# A nanobody interface on the archaeal ribonuclease VapC9

The surface of the archaeal ribonuclease VapC9 covered by this nanobody comprised helical faces, neighbouring strands and a loop bearing a tyrosine. All structures and outcomes were computed, so each binding effect is a prediction rather than a measurement.

Target sequence: MKVLLDTNILMAPEQLGLDVFSELERLGYLEWLVPQPVIEELSWLSEHSKKGRDRRAARVGLGLAARCARIPGYGEADDILETLAVDLGAAVLTSDRELKKRLSRRGITVIYPRQSRYLEIAMQKEY

Starting nanobody: QVKLEESGGGLVQAGGSLRLSCAASERIFSKALVAWFRQAPGAEREFVAVIDWKDGYTYYADSVKGRFTISRDNAKVTVYLQMNNLKREDTAVYFCAVNEATTSFIRPGTYEYWGQGTQVTVSS

Modelled complex:
Amino acid sequence: MKVLLDTNILMAPEQLGLDVFSELERLGYLEWLVPQPVIEELSWLSEHSKKGRDRRAARVGLGLAARCARIPGYGEADDILETLAVDLGAAVLTSDRELKKRLSRRGITVIYPRQSRYLEIAMQKEY
Amino acid sequence: QVKLEESGGGLVQAGGSLRLSCAASERIFSKALVAWFRQAPGAEREFVAVIDWKDGYTYYADSVKGRFTISRDNAKVTVYLQMNNLKREDTAVYFCAVNEATTSFIRPGTYEYWGQGTQVTVSS
């Protein structure tokens, strides 16, 4: 199964308290995809963020993205994640509550960190 | 505006290789996506592979992953599709397509410019 990763997940490995890729494997997600706008955002933050912590986190994020397939796309990152999730039949791993709600309304599978210890697939409420 | 010319199609035995070329008539913009699609008789156009012109990021359909390689030559304004270990199910007309700055790369309807196609036939 395919999963798209967002910028925040790649920048905050310490906040998850576990190996994100081991958890994705446990859930059956073996194809890890990072869209071009996420790479561009990480690259920009690594060079231009005013906070040194954010520059360091972005550099770590770029390192983690190197373990993923970096795929093409243009536009805003959230729009790309939504479009590619539909087009590729991929889940989205995110900690962003608003993005999770947006994607869930489209019937997109969302994976999110729970209690900073493991990843969980979001349950869809309605049909 | 952009003219695309495919070449390199032909008849090949199963297990063989072909290299397709897609030459553009003028410079491709830095935010362009260049893709290969294919169409078997009686089927809809199917995504094969895409390359981002600026950064060279790629994506492949599951059916061709590990067998096909998309690449680009900026100086010749040309995109290639190296097809290895060809199978009977790879028989199709192969089309090159270009779109500028899109959020989707898998859907044929998002591509503005198309070549006329080149036939690939894989025999047993």

Numbering is sequential along each chain, without an antibody scheme, and residues belong to the binder unless marked as the target's. A script chose the substitutions, and each step was compared with the parent, the best design up to that point.

## The CDR2 tyrosines and the CDR3 tip

Step 1, Y59F/T103I, altered a tyrosine lying against target L33, I71 and L88 and a threonine against target I80 and T83. Predicted binding declined. I103 additionally reached target Y74 and D79, but F59 lost target L33, Y57 shifted, and D55 lost its hydrogen bond to target Q36. Either the missing hydroxyl or the added bulk may have unsettled CDR2.

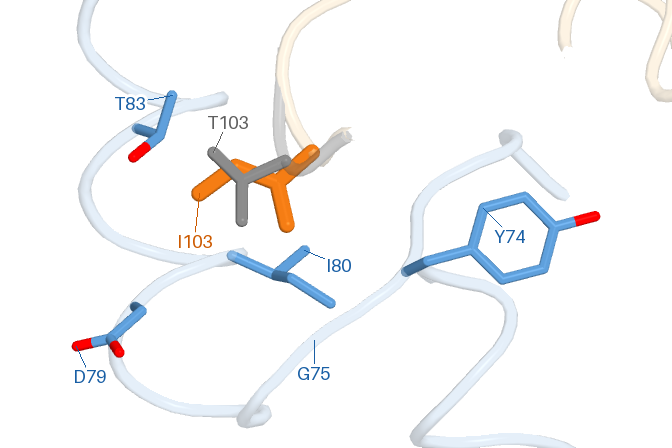
T103I, with the old side chain gray, the new one orange, and target Y74, D79, I80 and T83 blue. The close-ups each come from a single predicted structure, whose polar contacts are dashed; only those that persist from model to model count as bonds in the text.

Step 2, A101D/I106V, changed residues that grazed target Y74 and rested on target D87, respectively. The model bound neither more tightly nor more loosely. Both contacts persisted, suggesting some tolerance at these sites.

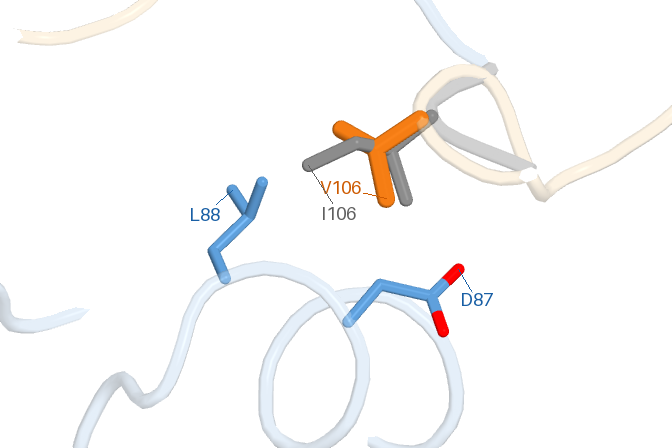
I106V beside target D87 and L88.

In step 3, K31M/Y57Q, the lysine had leaned on target Y74, while the tyrosine spanned target Q36, I39, R70, I71 and P72. The computed outcome was a loss of binding. M31 kept its contact, but Q57 reached only target R70 and P72. Its new hydrogen bond to the target R70 backbone probably could not replace the ring's broad coverage.

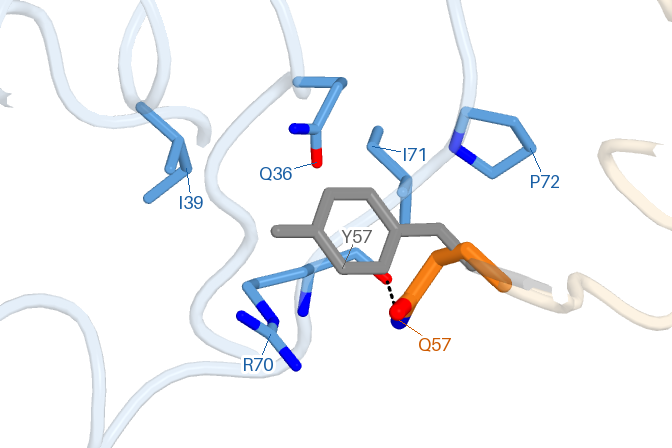
Y57Q with target Q36, I39, R70, I71 and P72.

Step 4, L33S/Y57S/T103W, replaced that same tyrosine, a leucine against target Y74, and the threonine on target I80 and T83. It was predicted to be a major setback. S33 hydrogen-bonded to target Y74 and W103 reached it too, but S57 gave up target Q36 and I39. Lost nonpolar packing plausibly outweighed the additions.

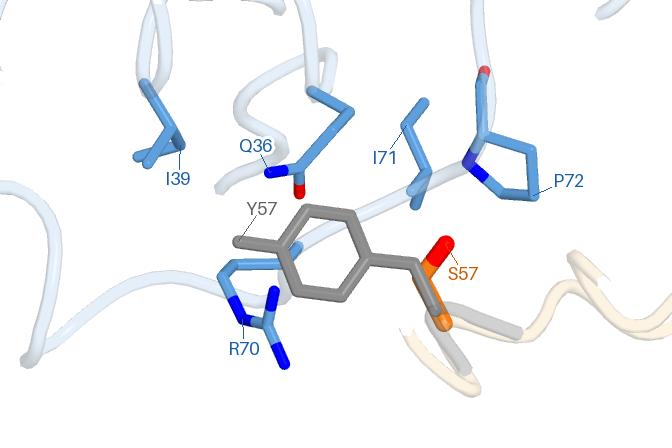
Y57S with target Q36, I39, R70, I71 and P72.

Step 5, Y59N/F105G/R107Q, removed the tyrosine beside target L88, a phenylalanine nestled among target P72, L84 and L88, and a salt bridge to target D87. Predicted engagement fell far below the parent's. No reliable complex emerged, perhaps because aromatic packing and charge pairing disappeared together.

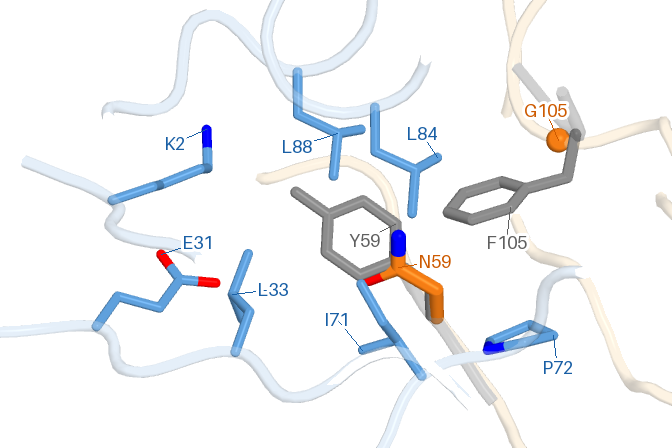
Y59N and F105G laid onto the parent's pose, with target L33, I71, P72, L84 and L88.

## The target loop and the adjoining leucines

In step 6, A32S/D52S, the alanine had brushed target Y74, while the aspartate hydrogen-bonded to it and contacted target P72. Predicted binding improved, and this variant became the parent. Both serines touched the target only lightly, so the contacts did not explain the gain. Removing a charge from a partly sheltered site may have helped, but neither substitution was tested alone.

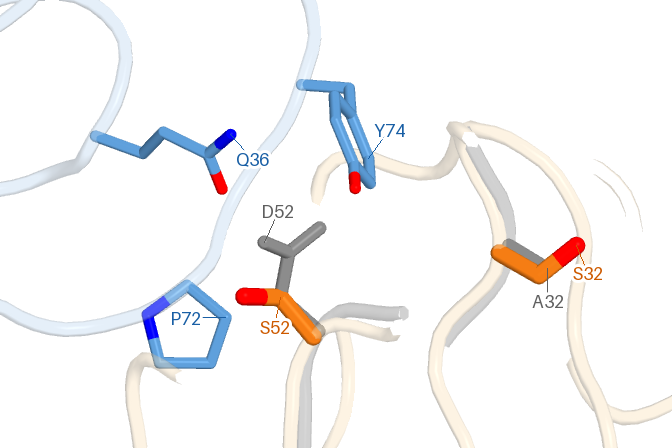
D52S and A32S near target Q36, P72 and Y74.

Step 7, Y57L/Y59G/R107T, removed the ring spanning target Q36 and P72, the ring now resting only on target L88, and the salt bridge to target D87. The modelled binder was much looser and could not be placed with confidence. Smaller side chains presumably left too much surface uncovered.

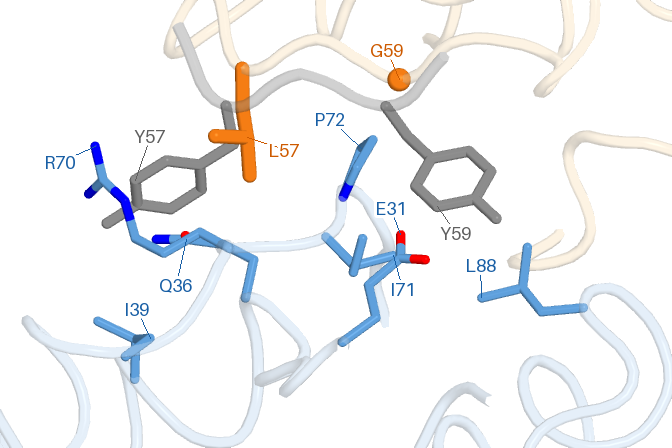
Y57L and Y59G with target Q36, I39, R70, I71, P72 and L88.

Step 8, T58L/Y59G/T102Q, changed a threonine skimming target R70 to P72, the tyrosine on target L88, and a residue sharing a backbone hydrogen bond with target Y74. The outcome was a large predicted loss of binding. The pose was uncertain, leaving removal of the ring a plausible but unisolated cause.

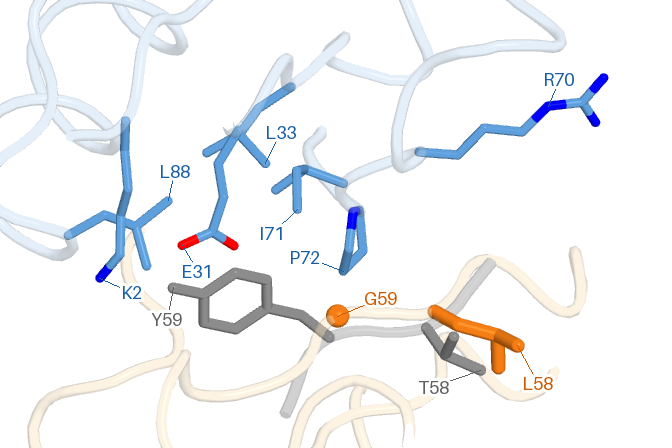
Y59G and T58L near target L33, R70, I71, P72 and L88.

Step 9, D55L/Y59N/F105L, replaced an aspartate hydrogen-bonded to target Q36 near the like charge of target E40, along with both rings touching target L88. This was computed to be a severe setback. L55 lay against target Q36 and E40, but neither N59 nor L105 reached target L88, and the T102 backbone bond disappeared. Uncovering that leucine probably cost more than any relief of repulsion.

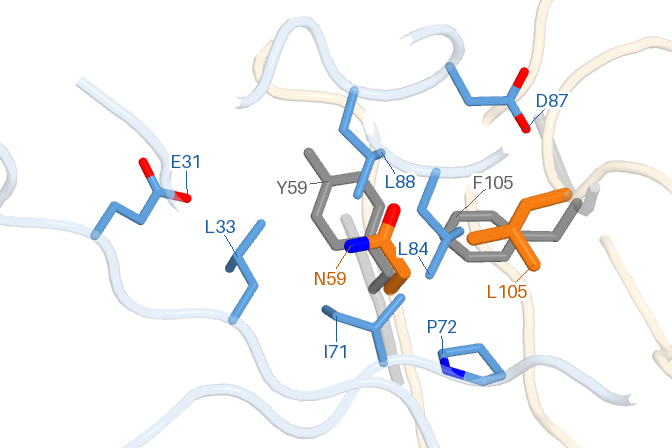
F105L and Y59N with target I71, P72, L84, D87 and L88.

## Around target D87 and Y74

Step 10, K31G/S104A, removed the lysine's contact with target Y74 and the serine's hydrogen bond to target D87. Predicted engagement was greatly reduced, and no dependable pose remained. Alanine offers the carboxylate no side-chain donor, although glycine may also have loosened CDR1.

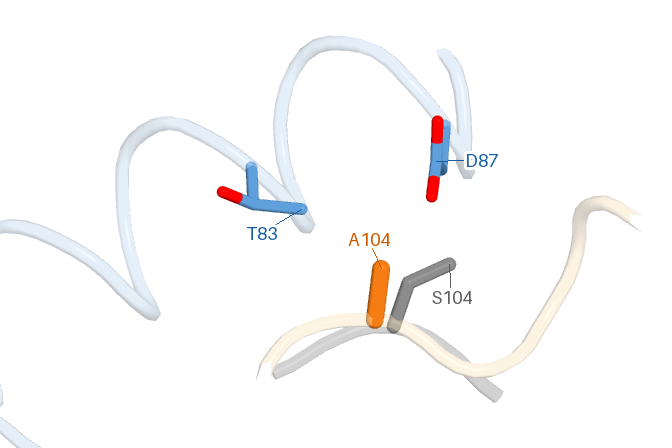
S104A beside target T83 and D87.

Step 11, S104Q/I106F/R107Y, replaced a hydrogen bond, a packing contact and a salt bridge, all involving target D87. Modelled binding declined steeply. F106 extended to target L88 and Y107 hydrogen-bonded to target D87, but Q104 made only glancing contact and the T102 backbone bond was lost. Neutral partners seemed poor substitutes for the charge pair.

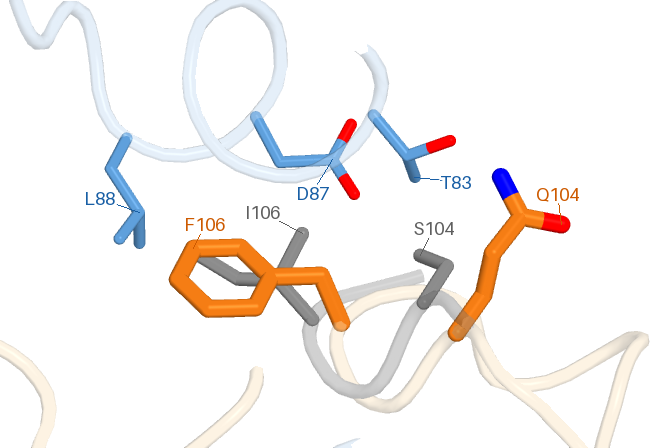
I106F and S104Q with target T83, D87 and L88.

Step 12, K31R/S104R, placed arginines at the sites contacting target Y74 and D87. Predicted binding was about as tight as the parent's, which was retained. R104 formed a salt bridge with target D87 and lay along target T83. R31 and T103 gained hydrogen bonds to target Y74 while T102 lost its own, so gains and costs may have cancelled.

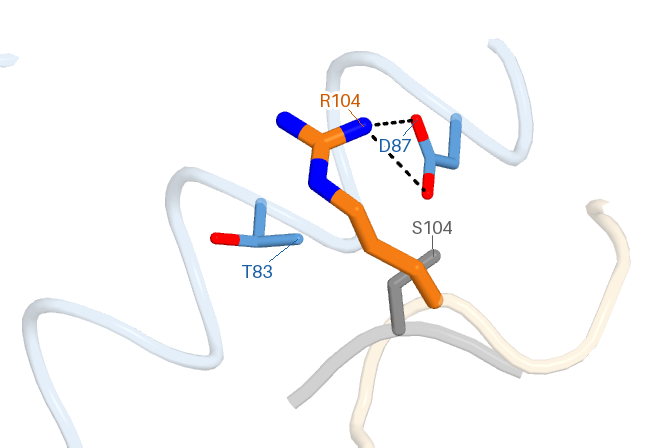
S104R beside target T83 and D87.

Step 13, L33M/S104V, exchanged the leucine against target Y74 and the serine bonded to target D87. The computed result was a heavy loss of binding, without a trustworthy pose. As with alanine, a nonpolar residue facing the carboxylate was a likely contributor.

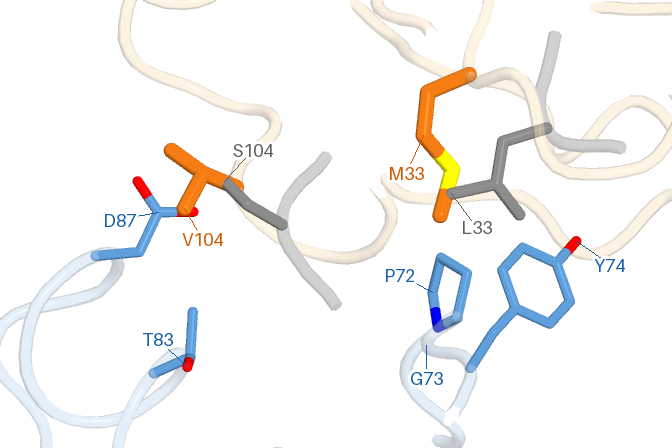
L33M and S104V with target P72, Y74, T83 and D87.

Step 14, Y59N/I106Y, altered residues resting on target L88 and D87, respectively. It was predicted to be a large setback, and the binder's placement was unresolved. Every variant lacking Y59 had now lost ground, though crowding by Y106 could also have mattered.

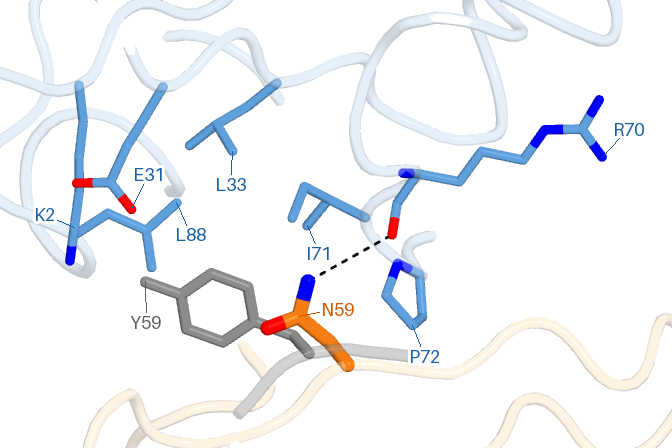
Y59N with target L33, R70, I71, P72 and L88.

Step 15, K31R/L33F/T103S, changed the CDR1 residues against target Y74 and the threonine on target I80 and T83. Predicted engagement was comparable to the parent's. F33 spread across target P72, G73 and Y74, whereas S103 kept only faint contacts, possibly an even trade.

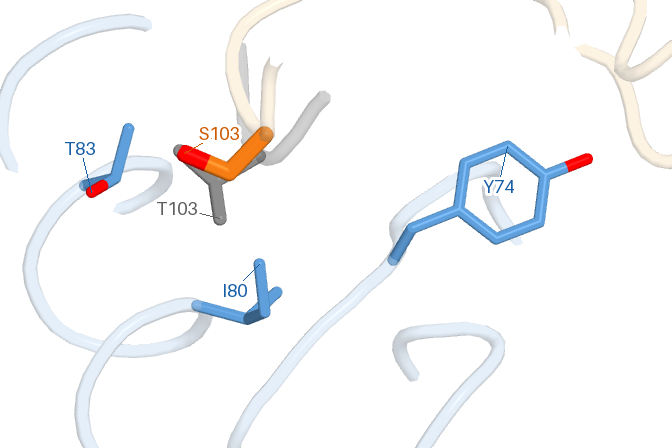
T103S with target Y74, I80 and T83.

## The CDR2 edge and the helical face

Step 16, S32Q/Y57W, enlarged the serine grazing target Y74 and the tyrosine spanning target Q36, I39 and R70 to P72. Predicted binding declined. Both replacements kept the same partners, while contact with target L88 passed from F105 to I106. These changes offered no clear explanation, though a larger ring may have shifted the fit.

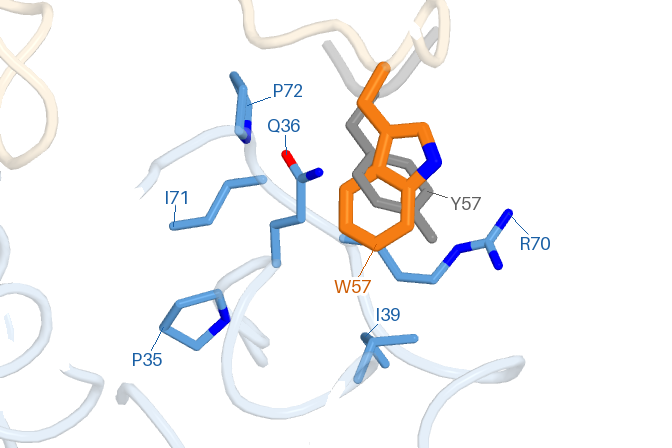
Y57W with target Q36, I39, R70, I71 and P72.

Step 17, K31R/D55T/S104R, changed the residues contacting target Y74, Q36 and D87, respectively. The model was a tighter binder and became the parent. T55 rested against target Q36, R104 paired with target D87, and T103 reached target L84 and hydrogen-bonded to the target Y74 backbone as T102 let go. The arginines alone had been neutral in step 12, pointing to D55T in this background, probably through removal of a negative charge near target E40.

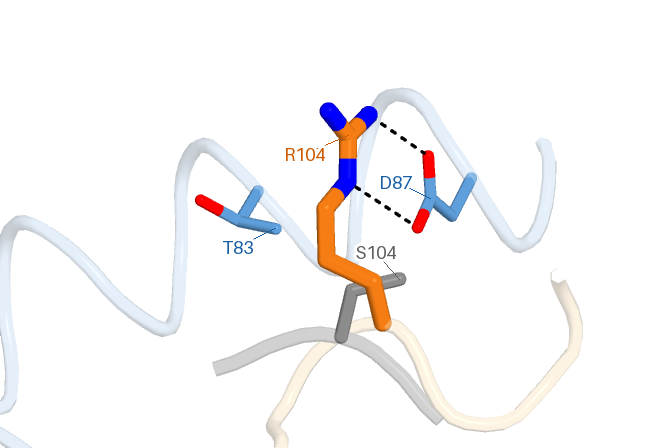
S104R with target T83 and D87.

Step 18, S52D/T103A/T110A, altered a serine skimming target Q36 and P72, the threonine bonded to target Y74, and a residue without steady contact. No real change in binding was predicted, and the parent was kept. D52 met target P72, while A103 lost the hydrogen bond but still touched target I80, T83 and L84. That bond therefore appeared dispensable, and the earlier benefit of serine at 52 remained uncertain.

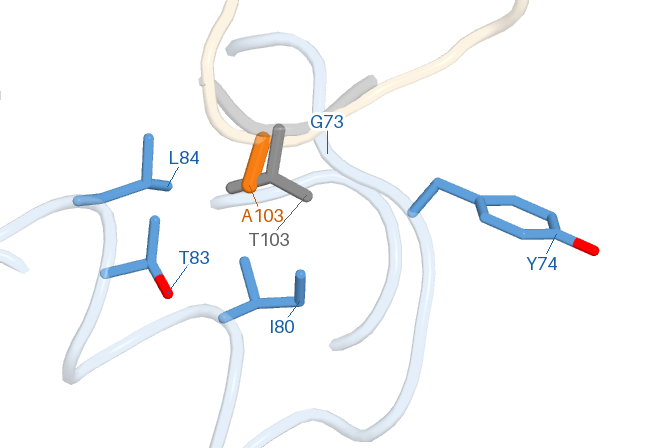
T103A with target Y74, I80, T83 and L84.

## The assembled interface

The best design came from step 17 and carried K31R/A32S/D52S/D55T/S104R. It had a confidently modelled interface and was predicted to bind better than the starting nanobody.

Final nanobody: QVKLEESGGGLVQAGGSLRLSCAASERIFSRSLVAWFRQAPGAEREFVAVISWKTGYTYYADSVKGRFTISRDNAKVTVYLQMNNLKREDTAVYFCAVNEATTRFIRPGTYEYWGQGTQVTVSS

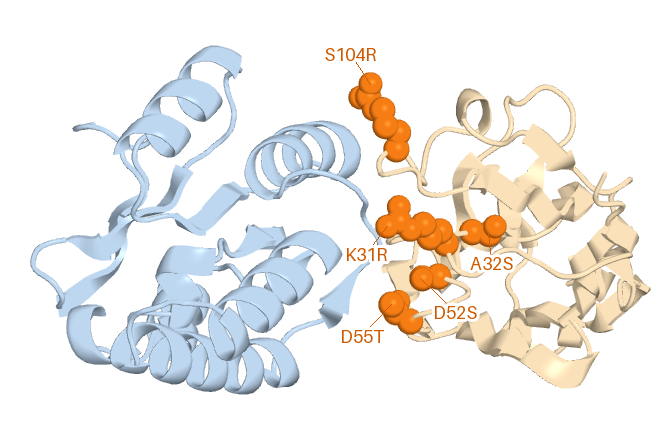
The final complex, with the target pale blue, the binder pale orange and side chains differing from the start as orange spheres.

Although substitutions were always tested in groups, the predictions favored an aromatic core: Y57 across target Q36, I39 and R70 to P72, Y59 against target I71 and L88, and F105 among target P72, L84 and L88. At target D87 they favored R107, supported by serine or arginine at 104. They also favored a small residue at 103, isoleucine or valine at 106, and neutral threonine at 55. The framework salt bridges from D62 to target K2 and from K65 to target E31 were present in the final design but untested.

The changes to avoid, on these predictions, were replacing any core aromatic, removing the charge at 107, placing alanine, valine or glutamine at 104, and adding bulk at 103 or 106.